Side-chain changes in a minibinder against archease

The target is protein archease from Candidatus Thermoplasmatota.

Target sequence: MDYRLFEHTADIGVEAYGSTIEEAFENAAKGMFSIITNGSRIEPKEKRVINLAIDSDEEQVLVDWLSELLYINDVEGLVFGDFKVSIGKEFTGEAWGEKYDREKHGYGTEIKAVTYHMLQIKRNKKGFKIRVLFDI

Starting binder sequence: MSERDRDALRRLVTHVEVALGPALAALADPDGDLTEEERIAIAARDIDLIGWLIEQFRQRMAFRRERRRERQ

The two are predicted to dock like this:
Amino acid sequence: MDYRLFEHTADIGVEAYGSTIEEAFENAAKGMFSIITNGSRIEPKEKRVINLAIDSDEEQVLVDWLSELLYINDVEGLVFGDFKVSIGKEFTGEAWGEKYDREKHGYGTEIKAVTYHMLQIKRNKKGFKIRVLFDI
Amino acid sequence: MSERDRDALRRLVTHVEVALGPALAALADPDGDLTEEERIAIAARDIDLIGWLIEQFRQRMAFRRERRRERQ
């Protein structure tokens, strides 16, 4: 199970899983775009690369990662379905997707912002679990 | 301010500059095909985006202050 969606009050969130933190970040992004495209298929026609300076606060890195993707969605009209995250001395996130097409991707839910509410990253026996809530 | 906070501020400034471009172009479109209402709508949409970017940054700084208190 890569992620699940959940509702809290009037907002929607993602609970994402991974055996590594990178995989969990990738799956959180996958979950976020599944809200936007109502789970429709997204073809890897265009690539974008996100580079972030990092420190010890992985939760802040997560919000920055998702927020950069959301900004690209808003400004360029791209939706992303495939991701690769590398965390070393810096964060590098790669995303593949395509222009949003109403007939192909349907109508999902617009996400206005990634929030800090209920934000957490937890390690368990299966690996990592991410929880993030979006403002819709 | 940490290096990561400085990086986030740099990204905010860049995003605001990008968002302002279409609004500035629409407002200075004397020979374009846009009506006045279309120019205003473009500018208003870009201003709304900038508002969300600023609010996100404010929430980021509040989160950072809370994390410093918890780590004492």

All structures and binding effects here are computed predictions, not measurements.

1. Problem: What does D7E, in the binder's first helix, do to the starting design? Solution: The prediction is about level, so the start remains the running best. Asp7 only grazes target Ala53, and the longer Glu7, with the same charge, does likewise.

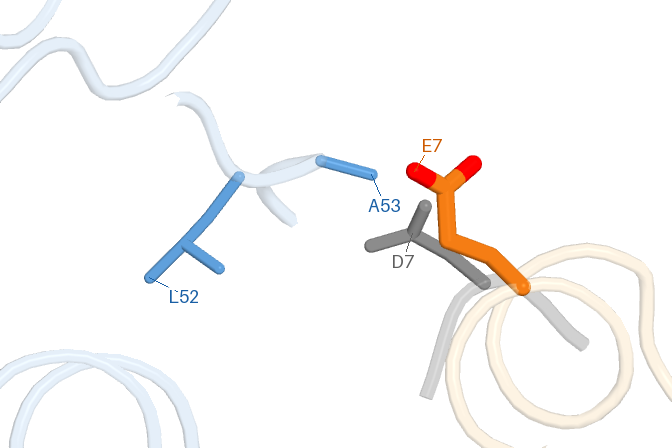
D7E beside target Leu52 and Ala53, with the old side chain gray, the new one orange and target residues blue. These views use one predicted model apiece and draw its polar contacts as dashes; only those that persist from model to model count as bonds in the text.

2. Problem: How do L53K and R60F, both in the second helix, fare together? Solution: They come out far behind in the prediction and are dropped. Binder Leu53 rests against target Tyr71, while binder Arg60 meets target Gln60 and forms a salt bridge with Asp64. Reversing their hydrophobic and charged characters plausibly spoils both matches, but the variant has no reliably modelled placement.

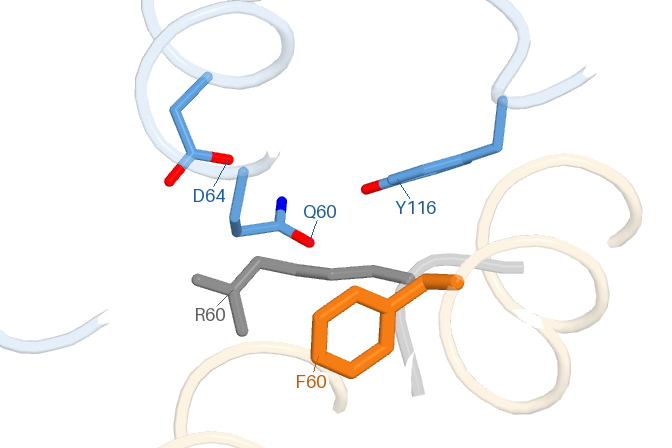
R60F with target Gln60, Asp64 and Tyr116.

3. Problem: What follows from pairing Q56S and R64Q in the second helix? Solution: A predicted gain makes this variant the running best. Binder position 56 touches the target only lightly either way. Binder Gln64 gives up arginine's salt bridge to target Asp55 but hydrogen-bonds to target Asp57 and Gln60. Those bonds may explain the gain, though this variant cannot separate the two changes.

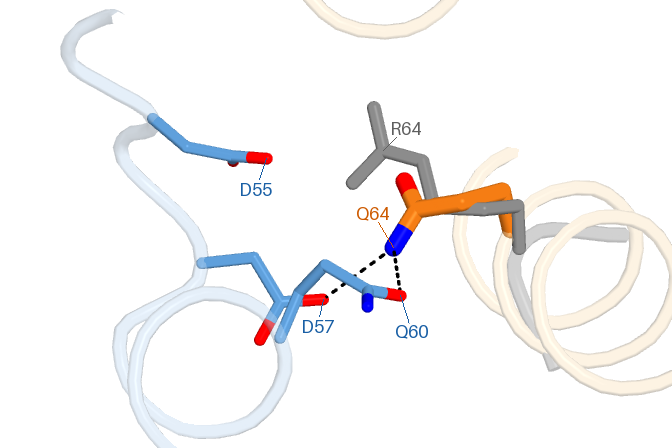
R64Q with target Asp55, Asp57 and Gln60.

4. Problem: What does the first-helix change D7H do? Solution: The prediction hardly moves, and Asp7 stays. Aspartate now lies against target Ala53, whereas histidine finds no lasting partner, and binder Arg60 loses its contact with target Tyr116. Neither contact seems decisive.

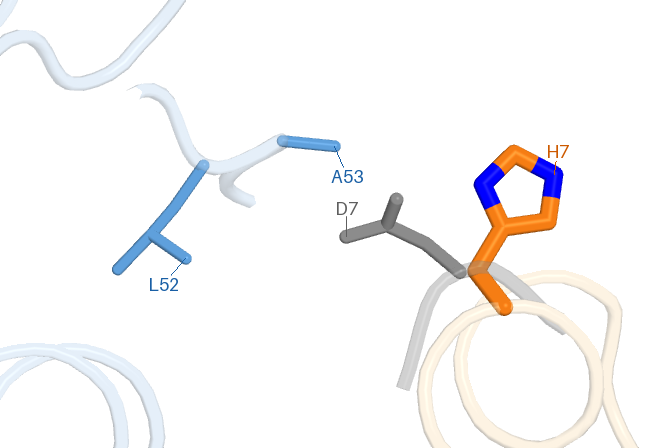
D7H near target Leu52 and Ala53.

5. Problem: How does W52R, in the second helix, compare? Solution: It comes out ahead in the prediction and is carried forward. Binder Trp52 lies against target Lys112, Ala113 and Asp135. Arginine keeps the Lys112 contact, hydrogen-bonds to that residue's backbone and forms a salt bridge with target Asp74. A long, positive side chain appears to suit this polar patch.

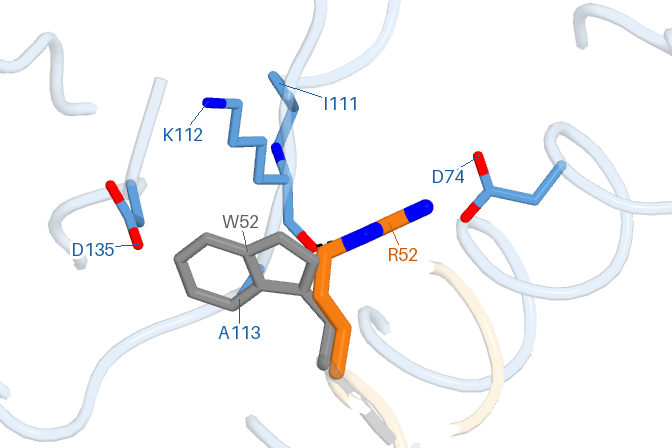
W52R among target Asp74, Lys112, Ala113 and Asp135.

6. Problem: What happens with R52H at the same site? Solution: The predicted loss is large, so binder Arg52 stays. Histidine touches target Lys112 and hydrogen-bonds to Asp135, but lacks the Asp74 salt bridge and the backbone bond. The first helix also rearranges its contacts, gaining some with target Asp64, Tyr71 and Asp74 and losing others with Ala53 and Asp55. The new contacts apparently fail to compensate.

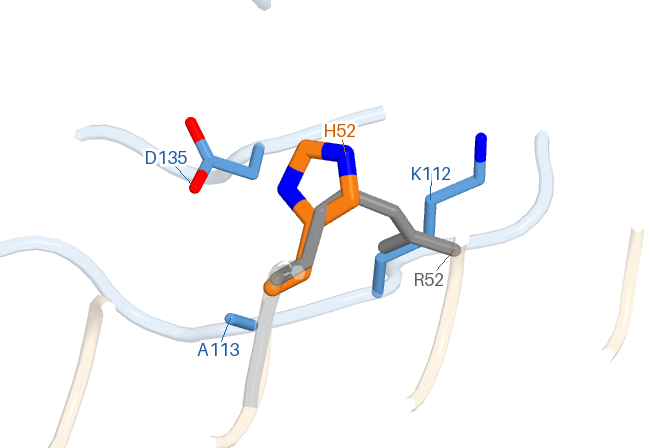
R52H with target Lys112, Ala113 and Asp135, the old binder overlaid on the new pose.

7. Problem: How does the second-helix change R60V fare alone? Solution: It falls far behind in the prediction and is discarded. Binder Arg60 contacts target Gln60 and Tyr116 and pairs with Asp64, a bridge that short, uncharged valine cannot make. The variant has no dependable bound arrangement, suggesting that this arginine anchors the binder.

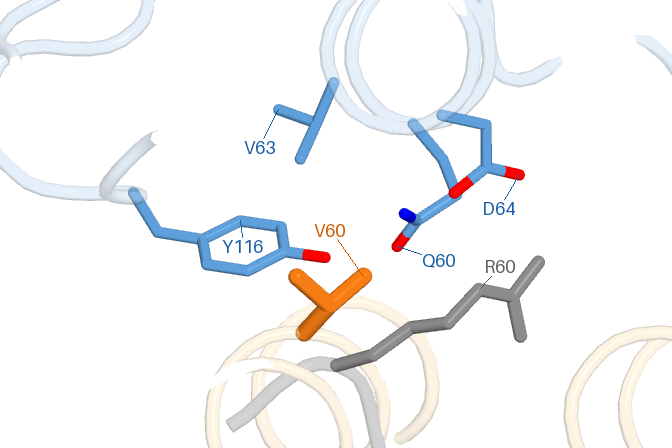
R60V with target Gln60, Asp64 and Tyr116, the variant overlaid on the earlier design's pose.

8. Problem: What does a hydrophobic residue do in the first helix, with D7L? Solution: The prediction is essentially a tie, and the running best stands. Binder Asp7 here hydrogen-bonds to the backbone of target Ala53, which leucine merely brushes. Binder Arg11 also loses contact with target Leu52, at little apparent cost.

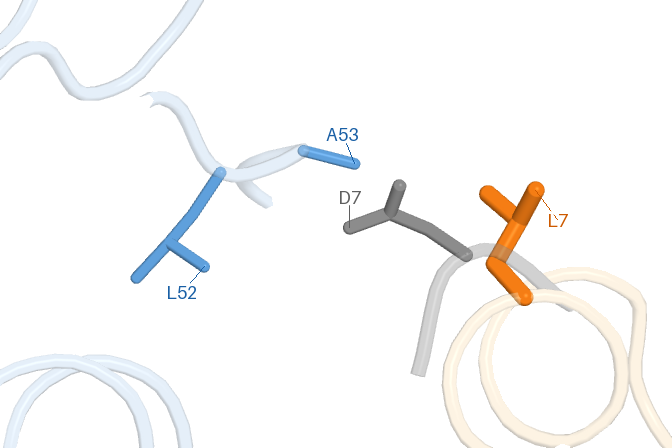
D7L beside target Leu52 and Ala53.

9. Problem: What if D7E is combined with L49A in the second helix? Solution: A large predicted loss follows, and neither is kept. Glu7 loses the bond to target Ala53, Ala49 scarcely reaches target Asp74 where leucine rested, and binder Arg52 loses its backbone bond to target Lys112. Since D7E alone is neutral in the starting design, L49A is the likelier cause, perhaps because leucine helps position Arg52.

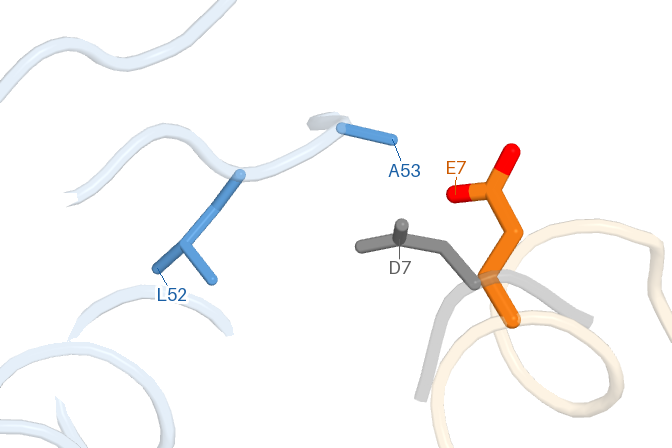
D7E with target Leu52 and Ala53.

10. Problem: How do H15W and R67M, one in each helix, perform? Solution: The pair comes out far behind in the prediction and is dropped. Tryptophan still contacts target Glu68 and Tyr71 but loses the hydrogen bonds of His15. Methionine gives up Arg67's salt bridges to target Asp57 and Glu59, and binder Asp7 leaves target Ala53. Lost polar pairing at either changed site could be responsible.

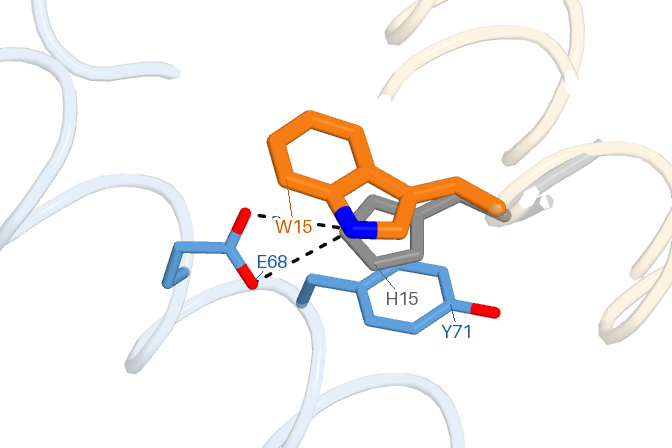
H15W with target Glu68 and Tyr71.

11. Problem: What does S56Q, restoring a second-helix glutamine, do? Solution: The prediction stays about even, so Ser56 remains. Serine skims target Ala113, while glutamine hydrogen-bonds to target Ser67 and the Val114 backbone. The contacts do not explain why these bonds bring nothing, but the tie points to R64Q as the source of the gain in variant 3.

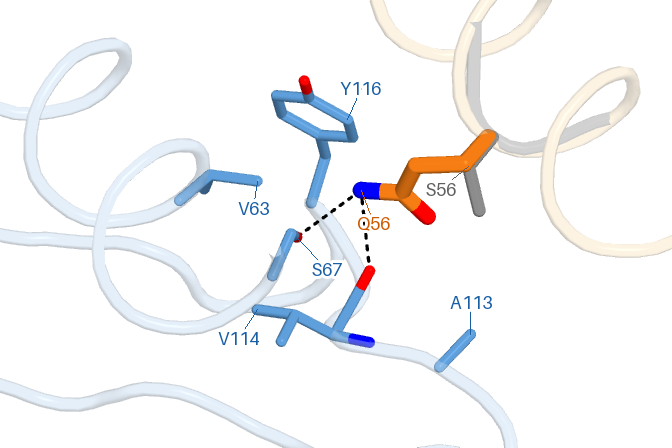
S56Q among target Ser67, Ala113, Val114 and Tyr116.

12. Problem: Where does R52Y, in the second helix, rank? Solution: It comes out behind in the prediction, and arginine is retained. Tyrosine lies against target Lys112 without the backbone bond or the Asp74 salt bridge. Tryptophan, histidine and tyrosine all lack these two links and all trail arginine, which suggests that the links matter.

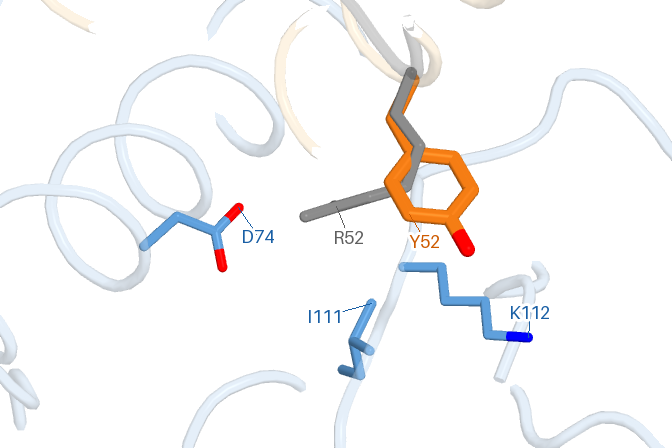
R52Y with target Asp74, Ile111 and Lys112.

13. Problem: What is the effect of Q64V, further along that helix? Solution: The result is a predicted loss, so binder Gln64 stays. Its amide hydrogen-bonds to target Asp57 and Gln60, whereas valine only just reaches Gln60. Valine probably lacks both the length and the polarity for this site.

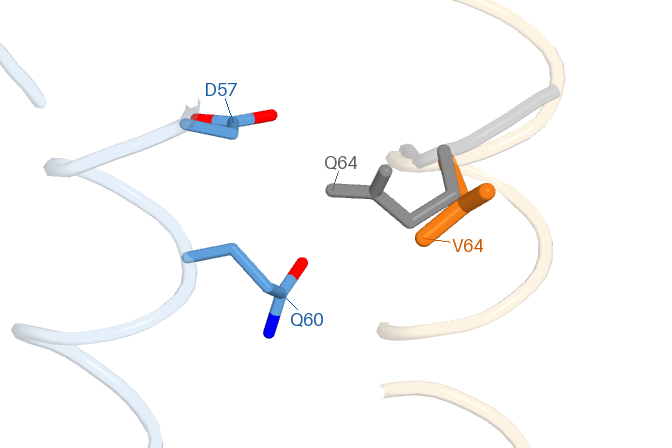
Q64V beside target Asp57 and Gln60.

14. Problem: How does Q59L, also in the second helix, compare? Solution: It draws level in the prediction and is not adopted. Glutamine and leucine both lean on target Tyr116, so this contact seems not to need the amide.

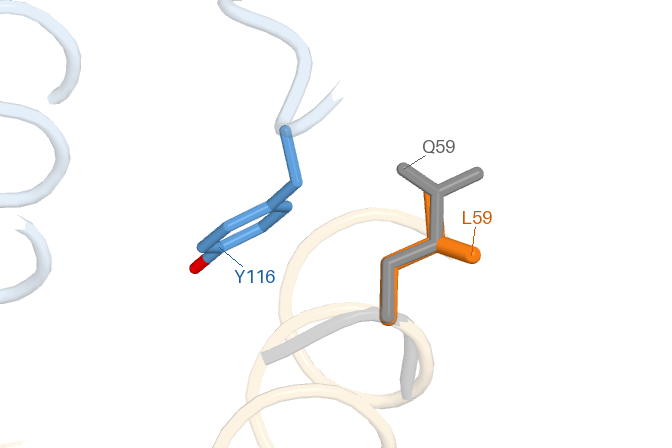
Q59L beside target Tyr116.

15. Problem: What does R4S do near the start of the first helix? Solution: It brings a predicted gain and joins the running best. Binder Arg4 forms a salt bridge with target Asp55, while serine sits against target Ile54. A small residue may fit this loop more easily, though the contacts alone do not explain the benefit.

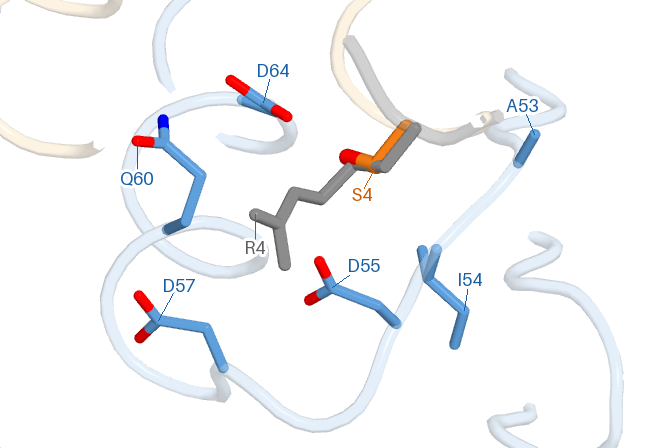
R4S near target Ala53, Ile54 and Asp55.

16. Problem: What comes of an aromatic change in each helix, D7F with R60W? Solution: The predicted loss is large, and both are discarded. Binder Asp7 bonds to target Ala53 and binder Arg60 to target Asp64, but their replacements cannot be placed with confidence. Position 7 tolerates several single changes, so removing Arg60 is the likelier cause.

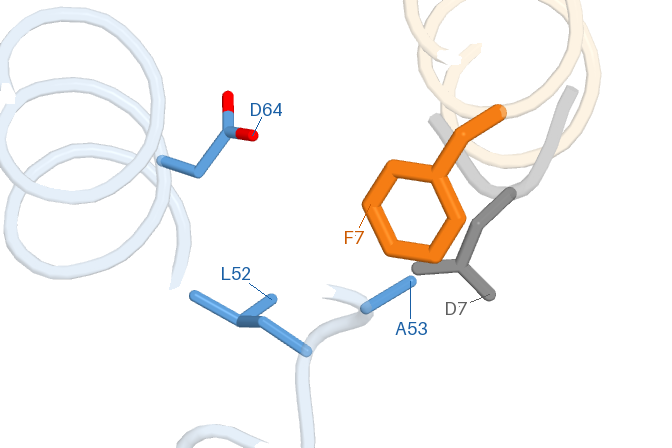
D7F with target Leu52, Ala53 and Asp64.

17. Problem: How does P22L, in the first helix, fare? Solution: This variant comes out ahead in the prediction and becomes the running best. Binder Pro22 has no consistent target partner, whereas leucine settles against target Val75, although binder His15 loses a backbone hydrogen bond with target Tyr71. The added hydrophobic contact may help, as may removing proline from a helix.

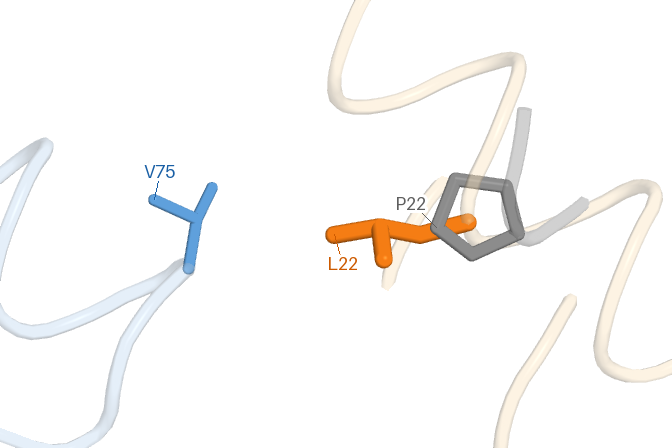
P22L beside target Val75.

18. Problem: What does S4A do in the first helix? Solution: The prediction is much the same, so Ser4 stays. Both residues rest against target Ile54, suggesting that small size counts for more than serine's hydroxyl.

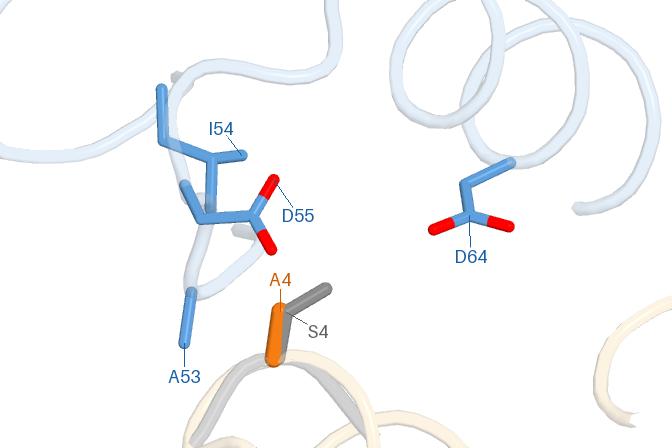
S4A near target Ala53, Ile54 and Asp55.

The overall best is variant 17, which carries R4S, P22L, W52R, Q56S and R64Q. It comes out far ahead of the start in the prediction, with a confidently modelled interface.

Final binder sequence: MSESDRDALRRLVTHVEVALGLALAALADPDGDLTEEERIAIAARDIDLIGRLIESFRQRMAFQRERRRERQ

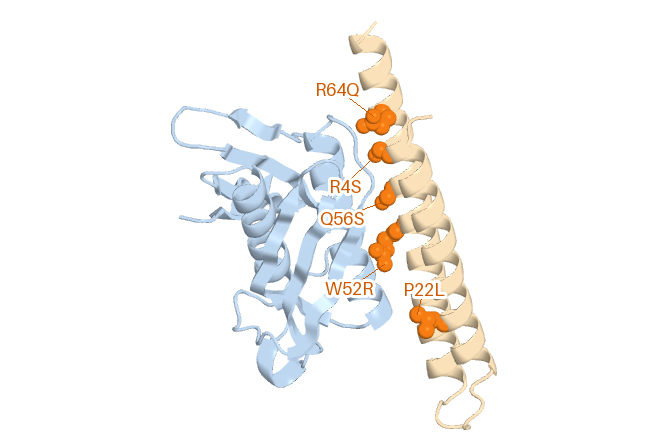
The final complex, with the target pale blue, the binder pale orange and side chains that differ from the start as orange spheres.

The predictions favor a binder that meets this target's acidic residues with well-placed arginines. The clearest cases are binder Arg60 against target Asp64, and binder Arg52 against target Asp74 and the Lys112 backbone. Binder Arg11 also pairs with target Asp64 and Glu68, binder Arg67 with target Asp57 and Glu59, and binder His15 hydrogen-bonds to target Glu68, though none of these three is tested alone. Arginine is not preferred everywhere: binder position 64 appears to suit glutamine, and position 4 serine or alanine.

Around these polar links, the predictions favor leucine at binder position 22 against target Val75, and probably at 49 against target Asp74. The modelled interface also keeps binder Leu53 on target Tyr71 and binder Phe63 on target Tyr116 and Leu119. Binder positions 7, 56 and 59 tolerate the single changes tried. The predictions argue against replacing Arg60, putting a ring at 52 or valine at 64, and combining H15W with R67M; shrinking Leu49 is probably costly too.